# Fitting a nanobody to the penicillinase repressor

Let's begin with the surface our binder covers. It is a patch of the penicillinase repressor from Flavobacteriales, made of helices and a proline-rich loop, where polar and hydrophobic side chains lie side by side.

Here is the target: MKINHLTSAEENLMTLFWQLDSFYLKDIMEKHPEPKPHQNTVSTYLKILVEKGFLSTEKEGRIFKYTVLIPQADYKKFLLKELSHKFFNNSGKEILDFLLNTKLVSQENLKEHFNVNWELRPLKVKEPALEYADAILNPKKKKKNKEKKKKKKS

And here is the starting nanobody: QVQLVESGGGLVQAGGSLRLSCAASGFTISTYDTHWYRQAPGKEREWVAAILSDDGSTHYADSVKGRFTISRDNAKNTVYLQMNSLKPEDTAVYYCNVLKWLGVTKFENYWGQGTQVTVSA

In silico complex, binder last:
């Protein structure tokens, strides 16, 4: 067994880190909206995620770079396999039947899945994690918005 | 109605022990991650220990590992910090903090008022 379960807090944090792939603690703290958590709180969760094998650290001079080791897809697969084993006899048919019977998957979903001939479009989700990751990855975008506000006042 | 109250601080000789308590009222402490911090005069606040809500795991700063033990009593709605083999450098105000992540950038956060621990040589 190579993948550990995450707590709810750890899963929430990993949704950000899966968007970033690699990062420094200082960037997390600088880009976090107010109110900010204490830096030591964040570093505690980073340490736990390293211990669980979800992140690695590399020393770059006097600071550490964190990198995602377990992709989100692998964690999703792990959760589905655990669910399948515990409750569905490792049967894809039982999972599919359950999803259809409870309408978690619709006939339209199946039609779309089998009829996609030319592309898969990524799902666009407007969530705090996505906005937070974007602010970290695109610091110029934040400065551009500030410049637009100044021009409007003048 | 939400309160965290630390107690159990005091004066102790080096090598001695104290048990700090963090009692919660108005909420269930076991649904939050609980952290202990300390702050000595003229120094920045330093993280000491944590007990996590979901799995009950405990984590410690290197400076206290092996000497301090964090635990939770759900029936008393209280988190404890057992401090053994105390040293003068452990002298500080100790603060209890509870935190629950509601999302990546959303959290609930409460602090106690602090309890003084003084370790004499």
């Amino acid at each position: 067994m190579k993948i550990n379960h995450l707590t709810s807090a750890e899963e929430n944090l990993m949704t950000l880190f899966w968007q970033l792939d690699s990062f420094y603690l200082k960037d997390i703290m600088e880009k976090h909206p107010e109110p900010k958590p204490h830096q030591n709180t964040v570093s505690t969760y980073l340490k736990i995620l390293v211990e669980k094998g979800f992140l690695s650290t590399e020393k770059e001079g006097r600071i550490f770079k964190y990198t995602v080791l377990i992709p989100q897809a692998d964690y999703k697969k792990f959760l589905l396999k655990e669910l399948s084993h515990k409750f569905f006899n490792n049967s894809g048919k039982e999972i599919l039947d359950f999803l259809l019977n409870t309408k978690l998957v619709s006939q339209e979903n199946l039609k779309e899945h089998f009829n996609v001939n030319w592309e898969l479009r990524p799902l666009k989700v407007k969530e705090p994690a996505l906005e937070y990751a974007d602010a970290i990855l695109n610091p110029k975008k934040k400065k551009k918005n500030k410049e637009k506000k100044k021009k409007k006042k003048s | 109605q939400v309160q965290l109250v630390e107690s159990g601080g005091g004066l102790v000789q080096a090598g001695g022990s104290l048990r700090l308590s963090c009692a919660a009222s108005g909420f269930t402490i076991s649904t939050y991650d609980t952290h202990w911090y300390r702050q000595a005069p003229g120094k920045e606040r330093e993280w000491v220990a944590a007990i996590l809500s979901d799995d009950g795991s405990t984590h410690y700063a290197d400076s206290v590992k092996g000497r301090f033990t964090i635990s939770r009593d759900n029936a008393k709605n209280t988190v404890y910090l057992q401090m053994n083999s105390l040293k003068p450098e452990d002298t500080a105000v100790y603060y209890c903090n509870v935190l629950k992540w509601l999302g990546v950038t959303k959290f609930e956060n409460y602090w106690g008022q602090g309890t003084q621990v003084t370790v004499s040589a």

Numbering runs sequentially along each chain, rather than by an antibody scheme. However plausible they look, all the structures and binding effects here are computed, not measured. In each round, a script makes swaps in the best design so far, which we'll call the reference.

## 1. Positions 33 and 103

We start with aspartate 33 to proline in CDR1 and glycine 103 to arginine in CDR3. The starting design cannot be placed reliably on the target, so neither has known partners.

The variant's predicted association is disfavored relative to the reference. It has no dependable pose either, leaving no contacts to explain why, and we keep the starting design.

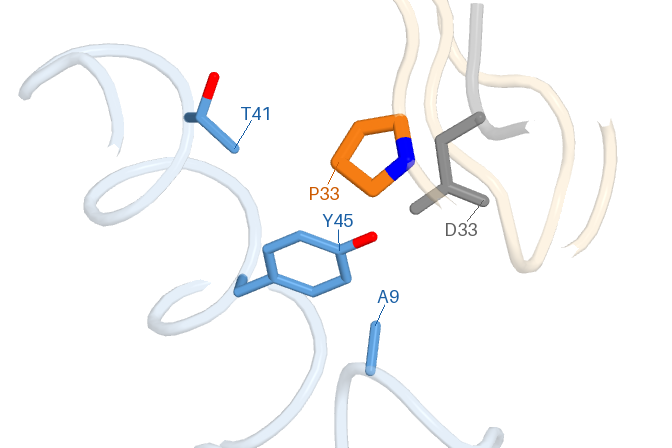
Aspartate 33 to proline, with the old side chain gray, the new one orange, and target residues Ala9, Thr41 and Tyr45 blue. Throughout, dashed lines are the polar contacts of just the one model drawn; the description keeps to bonds found in a majority of the models.

## 2. Positions 104 and 105

Next come valine 104 to tyrosine and threonine 105 to lysine, both in CDR3 and again without known partners.

Modelled engagement of the target wanes. With the placement still uncertain, we have no structural explanation, and the reference stands.

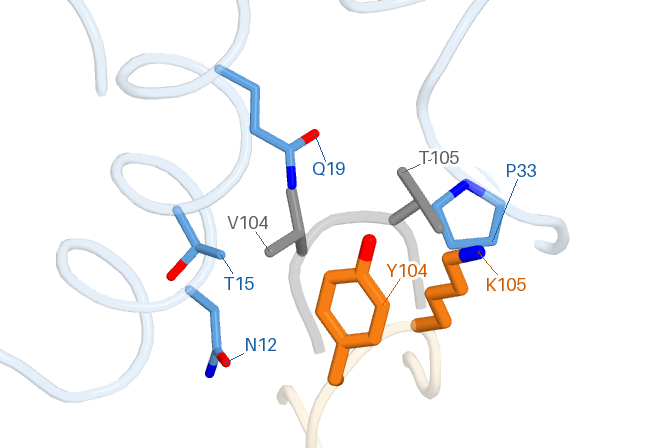
Valine 104 to tyrosine and threonine 105 to lysine, overlaid on the variant's pose, with target Asn12, Thr15, Gln19 and Pro33.

## 3. Positions 52 and 109

Now take leucine 52 to isoleucine in CDR2 and asparagine 109 to glutamine in CDR3. What the old residues touch is unknown.

For predicted binding, the pair is beneficial, and it becomes the reference. A pose emerges, with binder Ile52 against target Ile48, while Gln109 finds no lasting partner. The hydrophobic contact may help, but we cannot credit either swap alone.

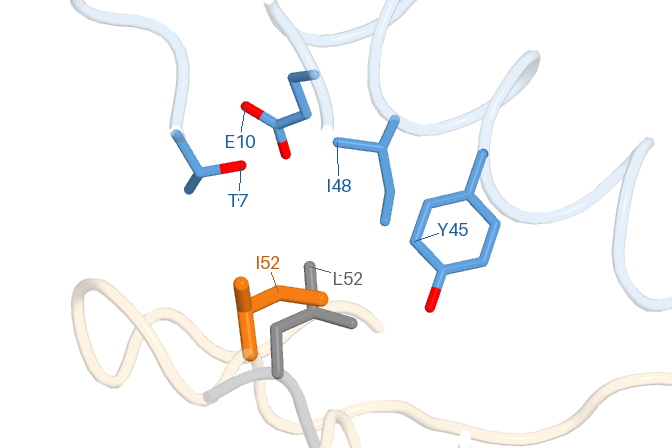
Leucine 52 to isoleucine, with target Thr7, Glu10, Tyr45 and Ile48.

## 4. Positions 103 and 105

Here we have glycine 103 to glutamate and threonine 105 to serine. The glycine grazes target Asn12. The threonine rests on target His32 and Pro33, and its backbone hydrogen-bonds to that histidine.

Predicted affinity decreases, so both swaps are dropped. The pose becomes uncertain again. Serine may miss threonine's methyl group, or the loop may need glycine's flexibility.

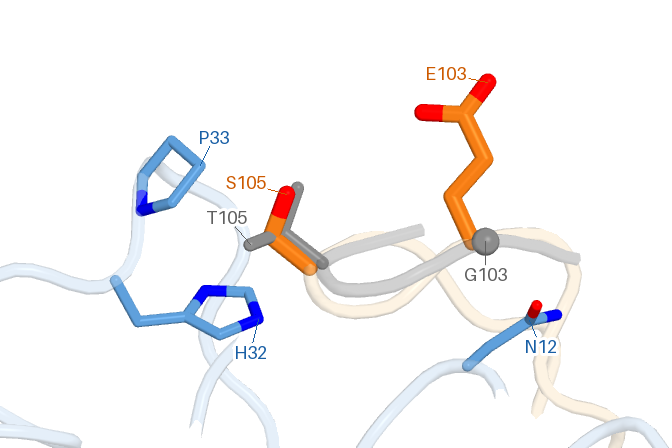
Glycine 103 to glutamate and threonine 105 to serine, overlaid on the earlier pose, with target Asn12, His32 and Pro33.

## 5. Position 107

Consider phenylalanine 107 to leucine, in CDR3. The ring lies against the target's loop at His32, Pro35, Lys36 and Pro37.

With leucine, predicted association is strongly favored, and we have a new reference. Leucine keeps the same partners. Elsewhere, binder Ile52 trades target Ile48 for Thr7, and binder Asp54 gains a hydrogen bond to target Ser8, while some packing on target Thr44 and Tyr45 goes. The smaller side chain probably lets the whole binder settle differently.

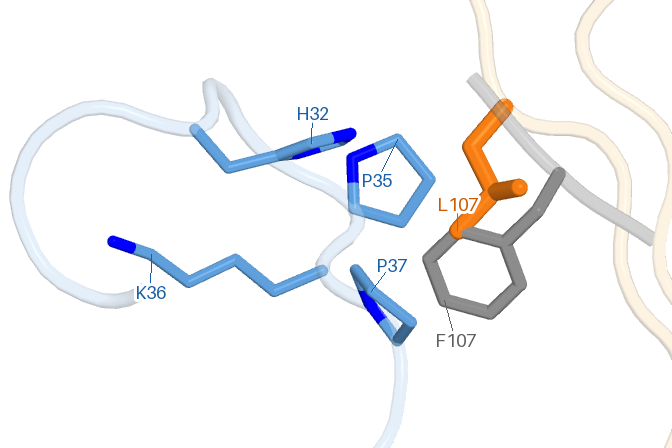
Phenylalanine 107 to leucine, with target His32, Pro35, Lys36 and Pro37.

## 6. Position 99

This round tries leucine 99 to aspartate, in CDR3. The leucine sits against target Thr41.

Modelled engagement falls sharply, and leucine stays. The variant has no reliable pose. A likely reason is that a short, charged side chain gives up hydrophobic packing and is costly to bury.

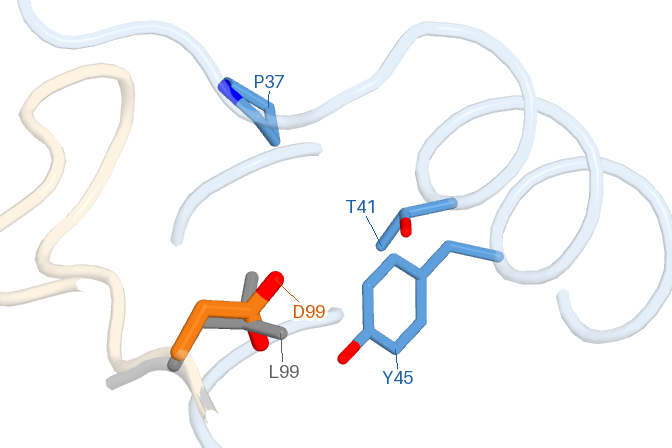
Leucine 99 to aspartate, overlaid on the earlier pose, with target Pro37, Thr41 and Tyr45.

## 7. Position 99

At that same contact with target Thr41, we try leucine 99 to glutamate.

For predicted binding, the swap is very harmful, and we discard it. In a shifted pose, glutamate touches target Pro37 and hydrogen-bonds to Thr41 and the His38 backbone. Binder His35 moves its hydrogen bond from target Tyr45 to Thr41. Notice that new hydrogen bonds guarantee nothing: they may not repay the cost of stripping water from a charge.

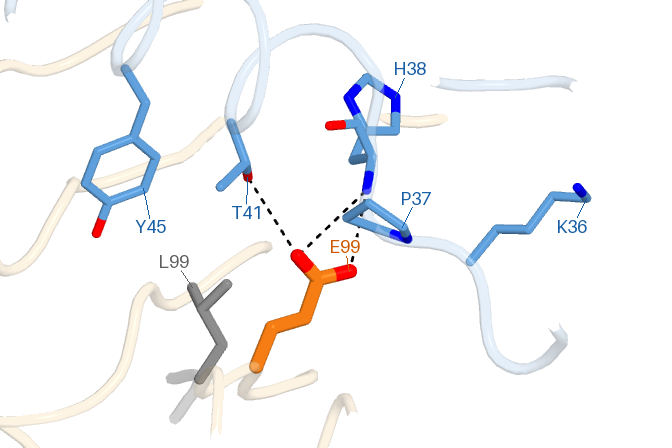
Leucine 99 to glutamate, with target Pro37, His38, Thr41 and Tyr45.

## 8. Positions 97 and 99

Still in CDR3, we pair asparagine 97 to glycine with leucine 99 to phenylalanine. The asparagine only brushes target Thr41, on which the leucine rests.

Computed affinity decreases steeply, so the reference holds. Phenylalanine still meets Thr41, glycine has no stable contact, and binder Tyr37 loses its hydrogen bond to the Thr41 backbone. The ring may crowd this spot, or glycine may loosen the base of the loop.

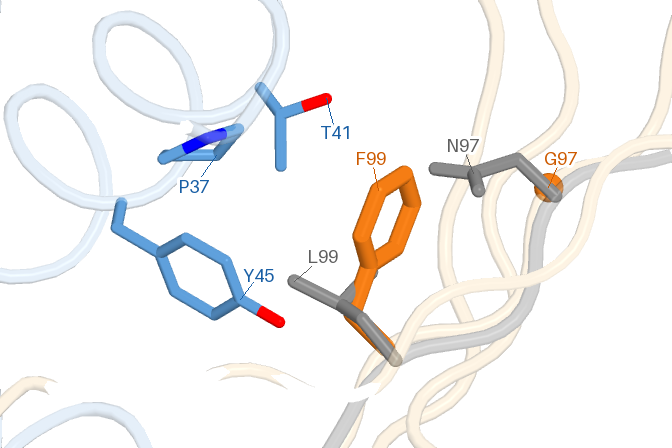
Asparagine 97 to glycine and leucine 99 to phenylalanine, with target Pro37, Thr41 and Tyr45.

## 9. Positions 33 and 109

Next are aspartate 33 to asparagine and glutamine 109 to leucine. The aspartate hydrogen-bonds to target Tyr45, and the glutamine to the backbone of target Lys36.

Predicted association is heavily disfavored, and neither swap is kept. No trustworthy pose remains. Leucine's side chain cannot hydrogen-bond, and asparagine is a weaker acceptor than aspartate, so either could be responsible.

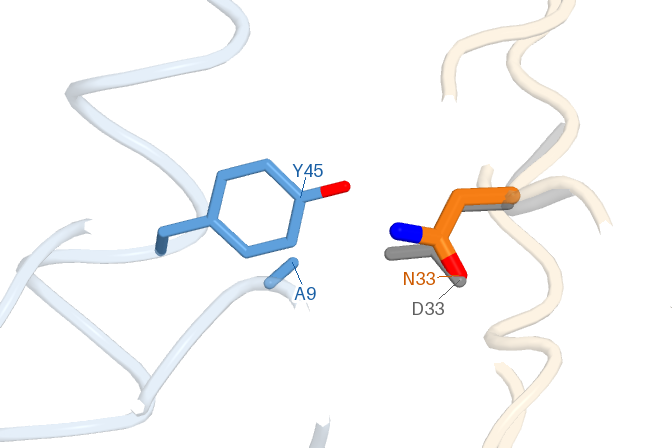
Aspartate 33 to asparagine, overlaid on the earlier pose, with target Ala9 and Tyr45.

## 10. Positions 52 and 107

Now we make isoleucine 52 to tyrosine and leucine 107 to phenylalanine. The isoleucine touches target Thr7, and the leucine lies along the proline-rich loop.

Modelled engagement wanes, and the reference stays. The binder adopts a different pose: Tyr52 meets target Gly61 and Arg62, hydrogen-bonding to the latter's backbone, while Phe107 lies on target Lys26 and Glu30. Perhaps the larger rings fit the earlier arrangement poorly.

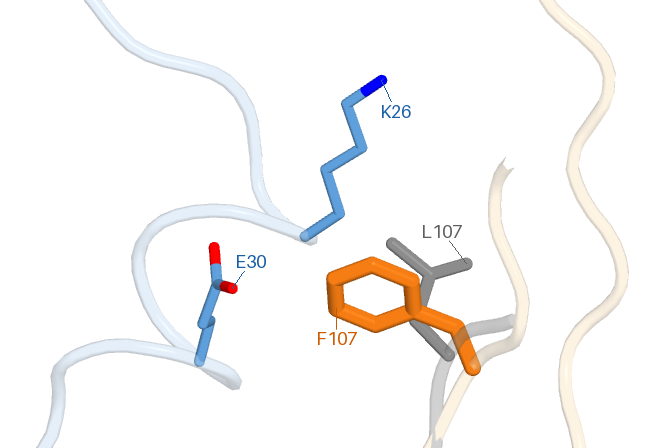
Leucine 107 to phenylalanine, overlaid on the variant's pose, with target Lys26 and Glu30.

## 11. Positions 103 and 107

Take glycine 103 to aspartate with leucine 107 to arginine. The glycine skims target Asn12, and the leucine contacts target His32, Pro35, Lys36 and Pro37.

For predicted binding, the pair is severely harmful, and we set it aside. The binder can no longer be placed with confidence. Arginine would bring positive charge near target Lys36, though the aspartate could also disturb CDR3.

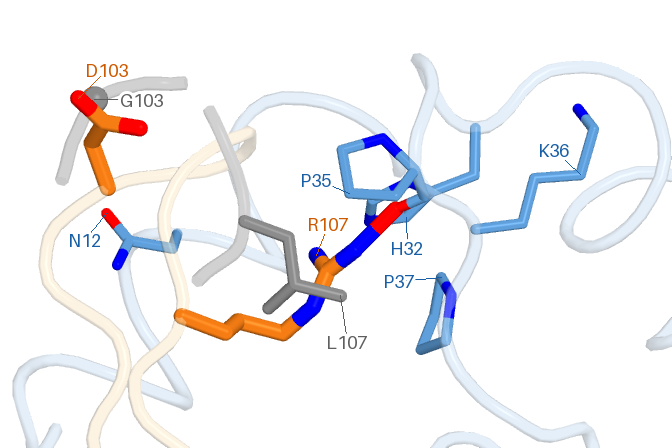
Glycine 103 to aspartate and leucine 107 to arginine, with target Asn12, His32, Pro35, Lys36 and Pro37.

## 12. Positions 107 and 108

Here, leucine 107 to phenylalanine comes with glutamate 108 to glycine. The leucine sits on the target's loop, while its CDR3 neighbor has no regular partner.

Expected affinity decreases greatly, leaving the reference in place. Phenylalanine retains target Lys36 and Pro37 but not His32 or Pro35. Binder Trp47 gains contacts with target Thr44 and Lys47, while binder Ile52 leaves target Thr7. This fits the preference for leucine in round 5, although glycine may contribute.

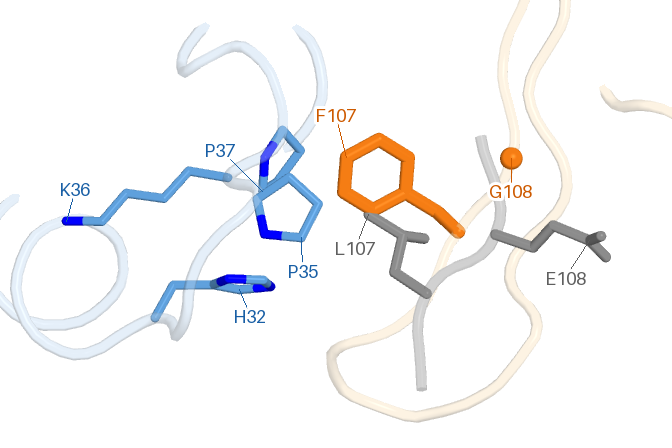
Leucine 107 to phenylalanine and glutamate 108 to glycine, with target His32, Pro35, Lys36 and Pro37.

## 13. Positions 103 and 107

We turn to glycine 103 to aspartate, at the light contact with target Asn12, and leucine 107 to asparagine, against the proline-rich loop.

Predicted association is strongly disfavored, so neither carries forward. The pose is unresolved. Asparagine is close to leucine in size but polar, which suggests that the prolines want a hydrophobic partner. Again, we cannot exclude the aspartate.

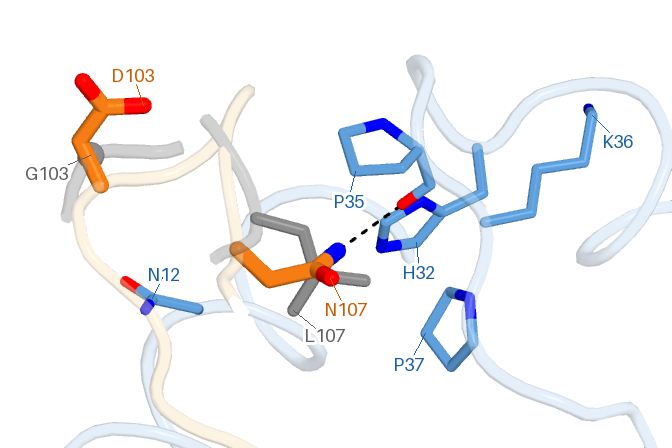
Glycine 103 to aspartate and leucine 107 to asparagine, with target Asn12, His32, Pro35, Lys36 and Pro37.

## 14. Positions 104 and 105

Next come valine 104 to leucine and threonine 105 to leucine. The valine touches target Thr15, and its backbone hydrogen-bonds to target Asn12. The threonine rests on target Pro33.

Modelled engagement intensifies, and this becomes the reference. Leu105 keeps Pro33, reaches target Leu16 and adds a backbone hydrogen bond to Asn12. Leu104 keeps its own bond but leaves Thr15, and binder Leu107 leaves target His32. Hydrophobic reach at 105 is a plausible explanation, though the swaps are not tested separately.

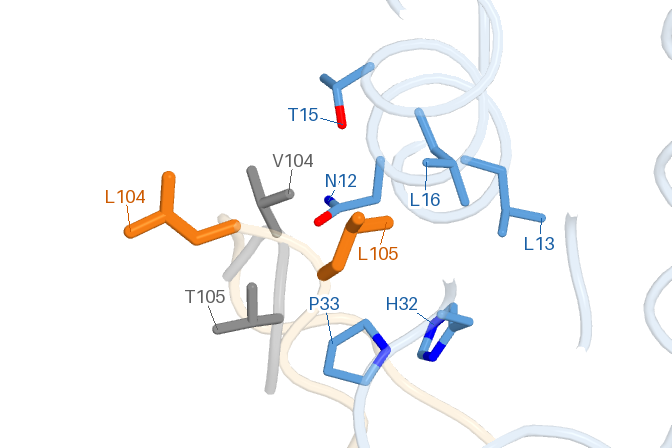
Valine 104 to leucine and threonine 105 to leucine, with target Asn12, Thr15, Leu16 and Pro33.

## 15. Position 105

Now consider leucine 105 to phenylalanine. The leucine lies against target Leu16 and Pro33, with its backbone bonded to Asn12.

For predicted binding, the swap is harmful, so leucine remains. The new residue keeps those contacts, but the backbones of binder Gly103 and Leu104 lose their hydrogen bonds to Asn12, even as Leu104 picks up target Thr15. The extra bulk seems to push the neighboring backbone out of position.

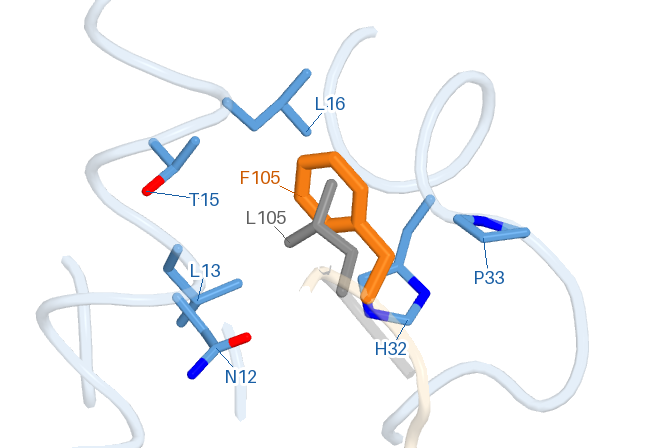
Leucine 105 to phenylalanine, with target Asn12, Thr15, Leu16 and Pro33.

## 16. Positions 33 and 59

This round combines aspartate 33 to glutamate with histidine 59 to arginine, in CDR2. The aspartate touches and hydrogen-bonds to target Tyr45, while the histidine leans on target Ile48.

Computed affinity decreases sharply, and we keep the reference. Arginine retains Ile48 and adds a salt bridge to target Glu51. Glutamate keeps only the hydrogen bond. Meanwhile, binder His35 and Tyr37 lose hydrogen bonds to target Tyr45 and His38, respectively. That disruption may outweigh the salt bridge.

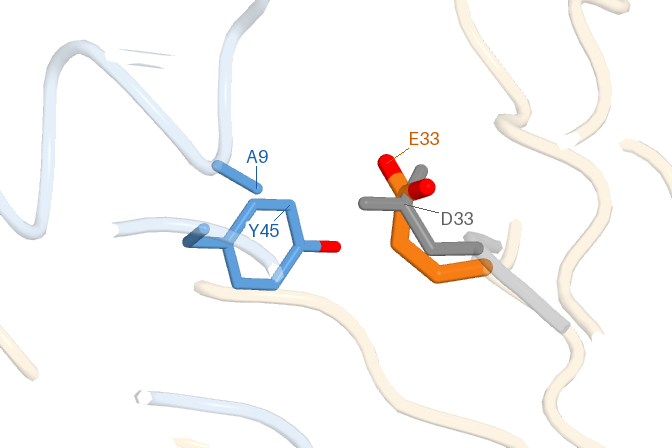
Aspartate 33 to glutamate, with target Ala9 and Tyr45.

## 17. Positions 99 and 105

Take leucine 99 to methionine and leucine 105 to glutamate. The first leucine contacts target Pro37 and Thr41. The second contacts target Leu16 and Pro33, and Asn12 through its backbone.

Predicted association is heavily disfavored, and both swaps are dropped. Methionine preserves its partners, but glutamate holds only Pro33, and binder Tyr37 loses its bond to target His38. A charge beside Leu16 is the natural suspect, although methionine is not cleared.

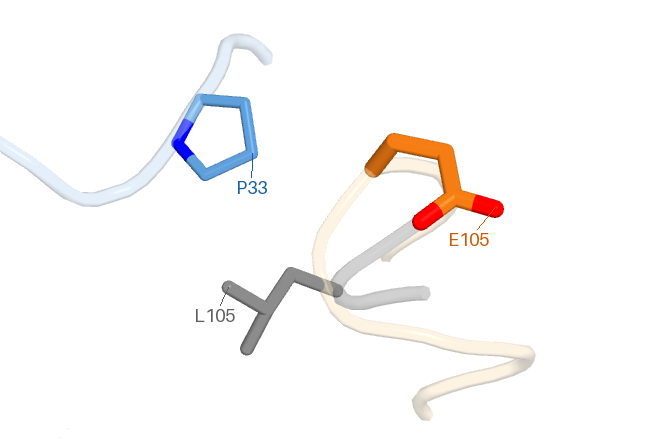
Leucine 105 to glutamate, overlaid on the variant's pose, with target Pro33.

## 18. Positions 33 and 52

Here we have aspartate 33 to methionine and isoleucine 52 to valine. The aspartate bonds to target Tyr45, and the isoleucine rests on target Thr7.

Modelled engagement falls steeply, and the reference stands. Methionine lies against target Thr41 and Tyr45 without a hydrogen bond, and valine only grazes target Ile48. Binder His35 also lets go of Tyr45 and bonds to Thr41. The new contacts probably cannot replace the polar network around that tyrosine.

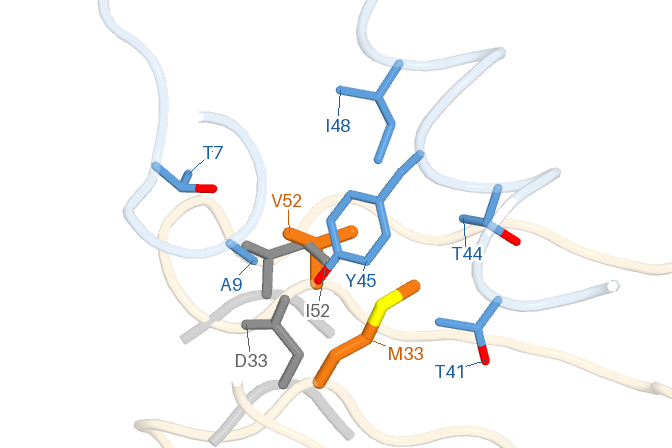
Aspartate 33 to methionine and isoleucine 52 to valine, with target Thr7, Thr41, Tyr45 and Ile48.

## What this target wants

The best design comes from round 14, and its predicted binding is far better than that of the start. It carries Ile52, Leu104, Leu105, Leu107 and Gln109.

Here is its sequence: QVQLVESGGGLVQAGGSLRLSCAASGFTISTYDTHWYRQAPGKEREWVAAIISDDGSTHYADSVKGRFTISRDNAKNTVYLQMNSLKPEDTAVYYCNVLKWLGLLKLEQYWGQGTQVTVSA

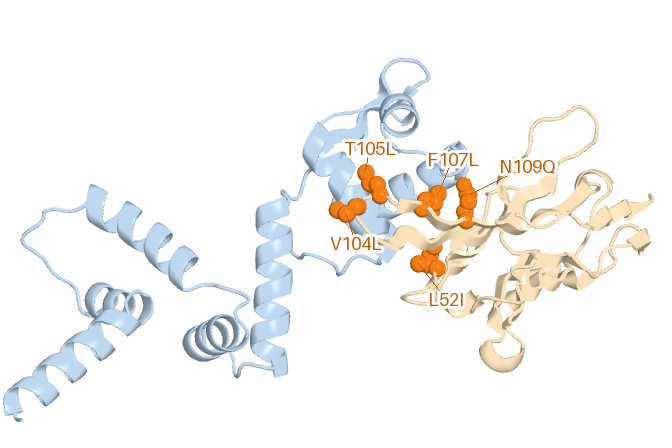
The final complex, with the target pale blue, the binder pale orange, and side chains that differ from the start as orange spheres.

The predictions favor medium-sized hydrophobic side chains in CDR3: Leu99 on target Pro37 and Thr41, Leu105 on target Leu16 and Pro33, and Leu107 along target Pro35 to Pro37. Binder Trp101, never varied, spans the helices and loop, while the backbone from 103 to 105 hydrogen-bonds to target Asn12.

They also favor keeping the polar network: binder Asp33 and His35 with target Tyr45, binder Tyr37 with target His38 and Thr41, binder Asp54 with target Ser8, and binder Gln109 with the target's Lys36 backbone. Alongside it, binder Ile52 covers target Thr7.

They most clearly disfavor acidic residues at 99 and phenylalanine at 105 or 107. With less certainty, because those swaps come in pairs, they disfavor replacing Asp33, putting a charge at 103, or placing polar or charged side chains at 105 or 107.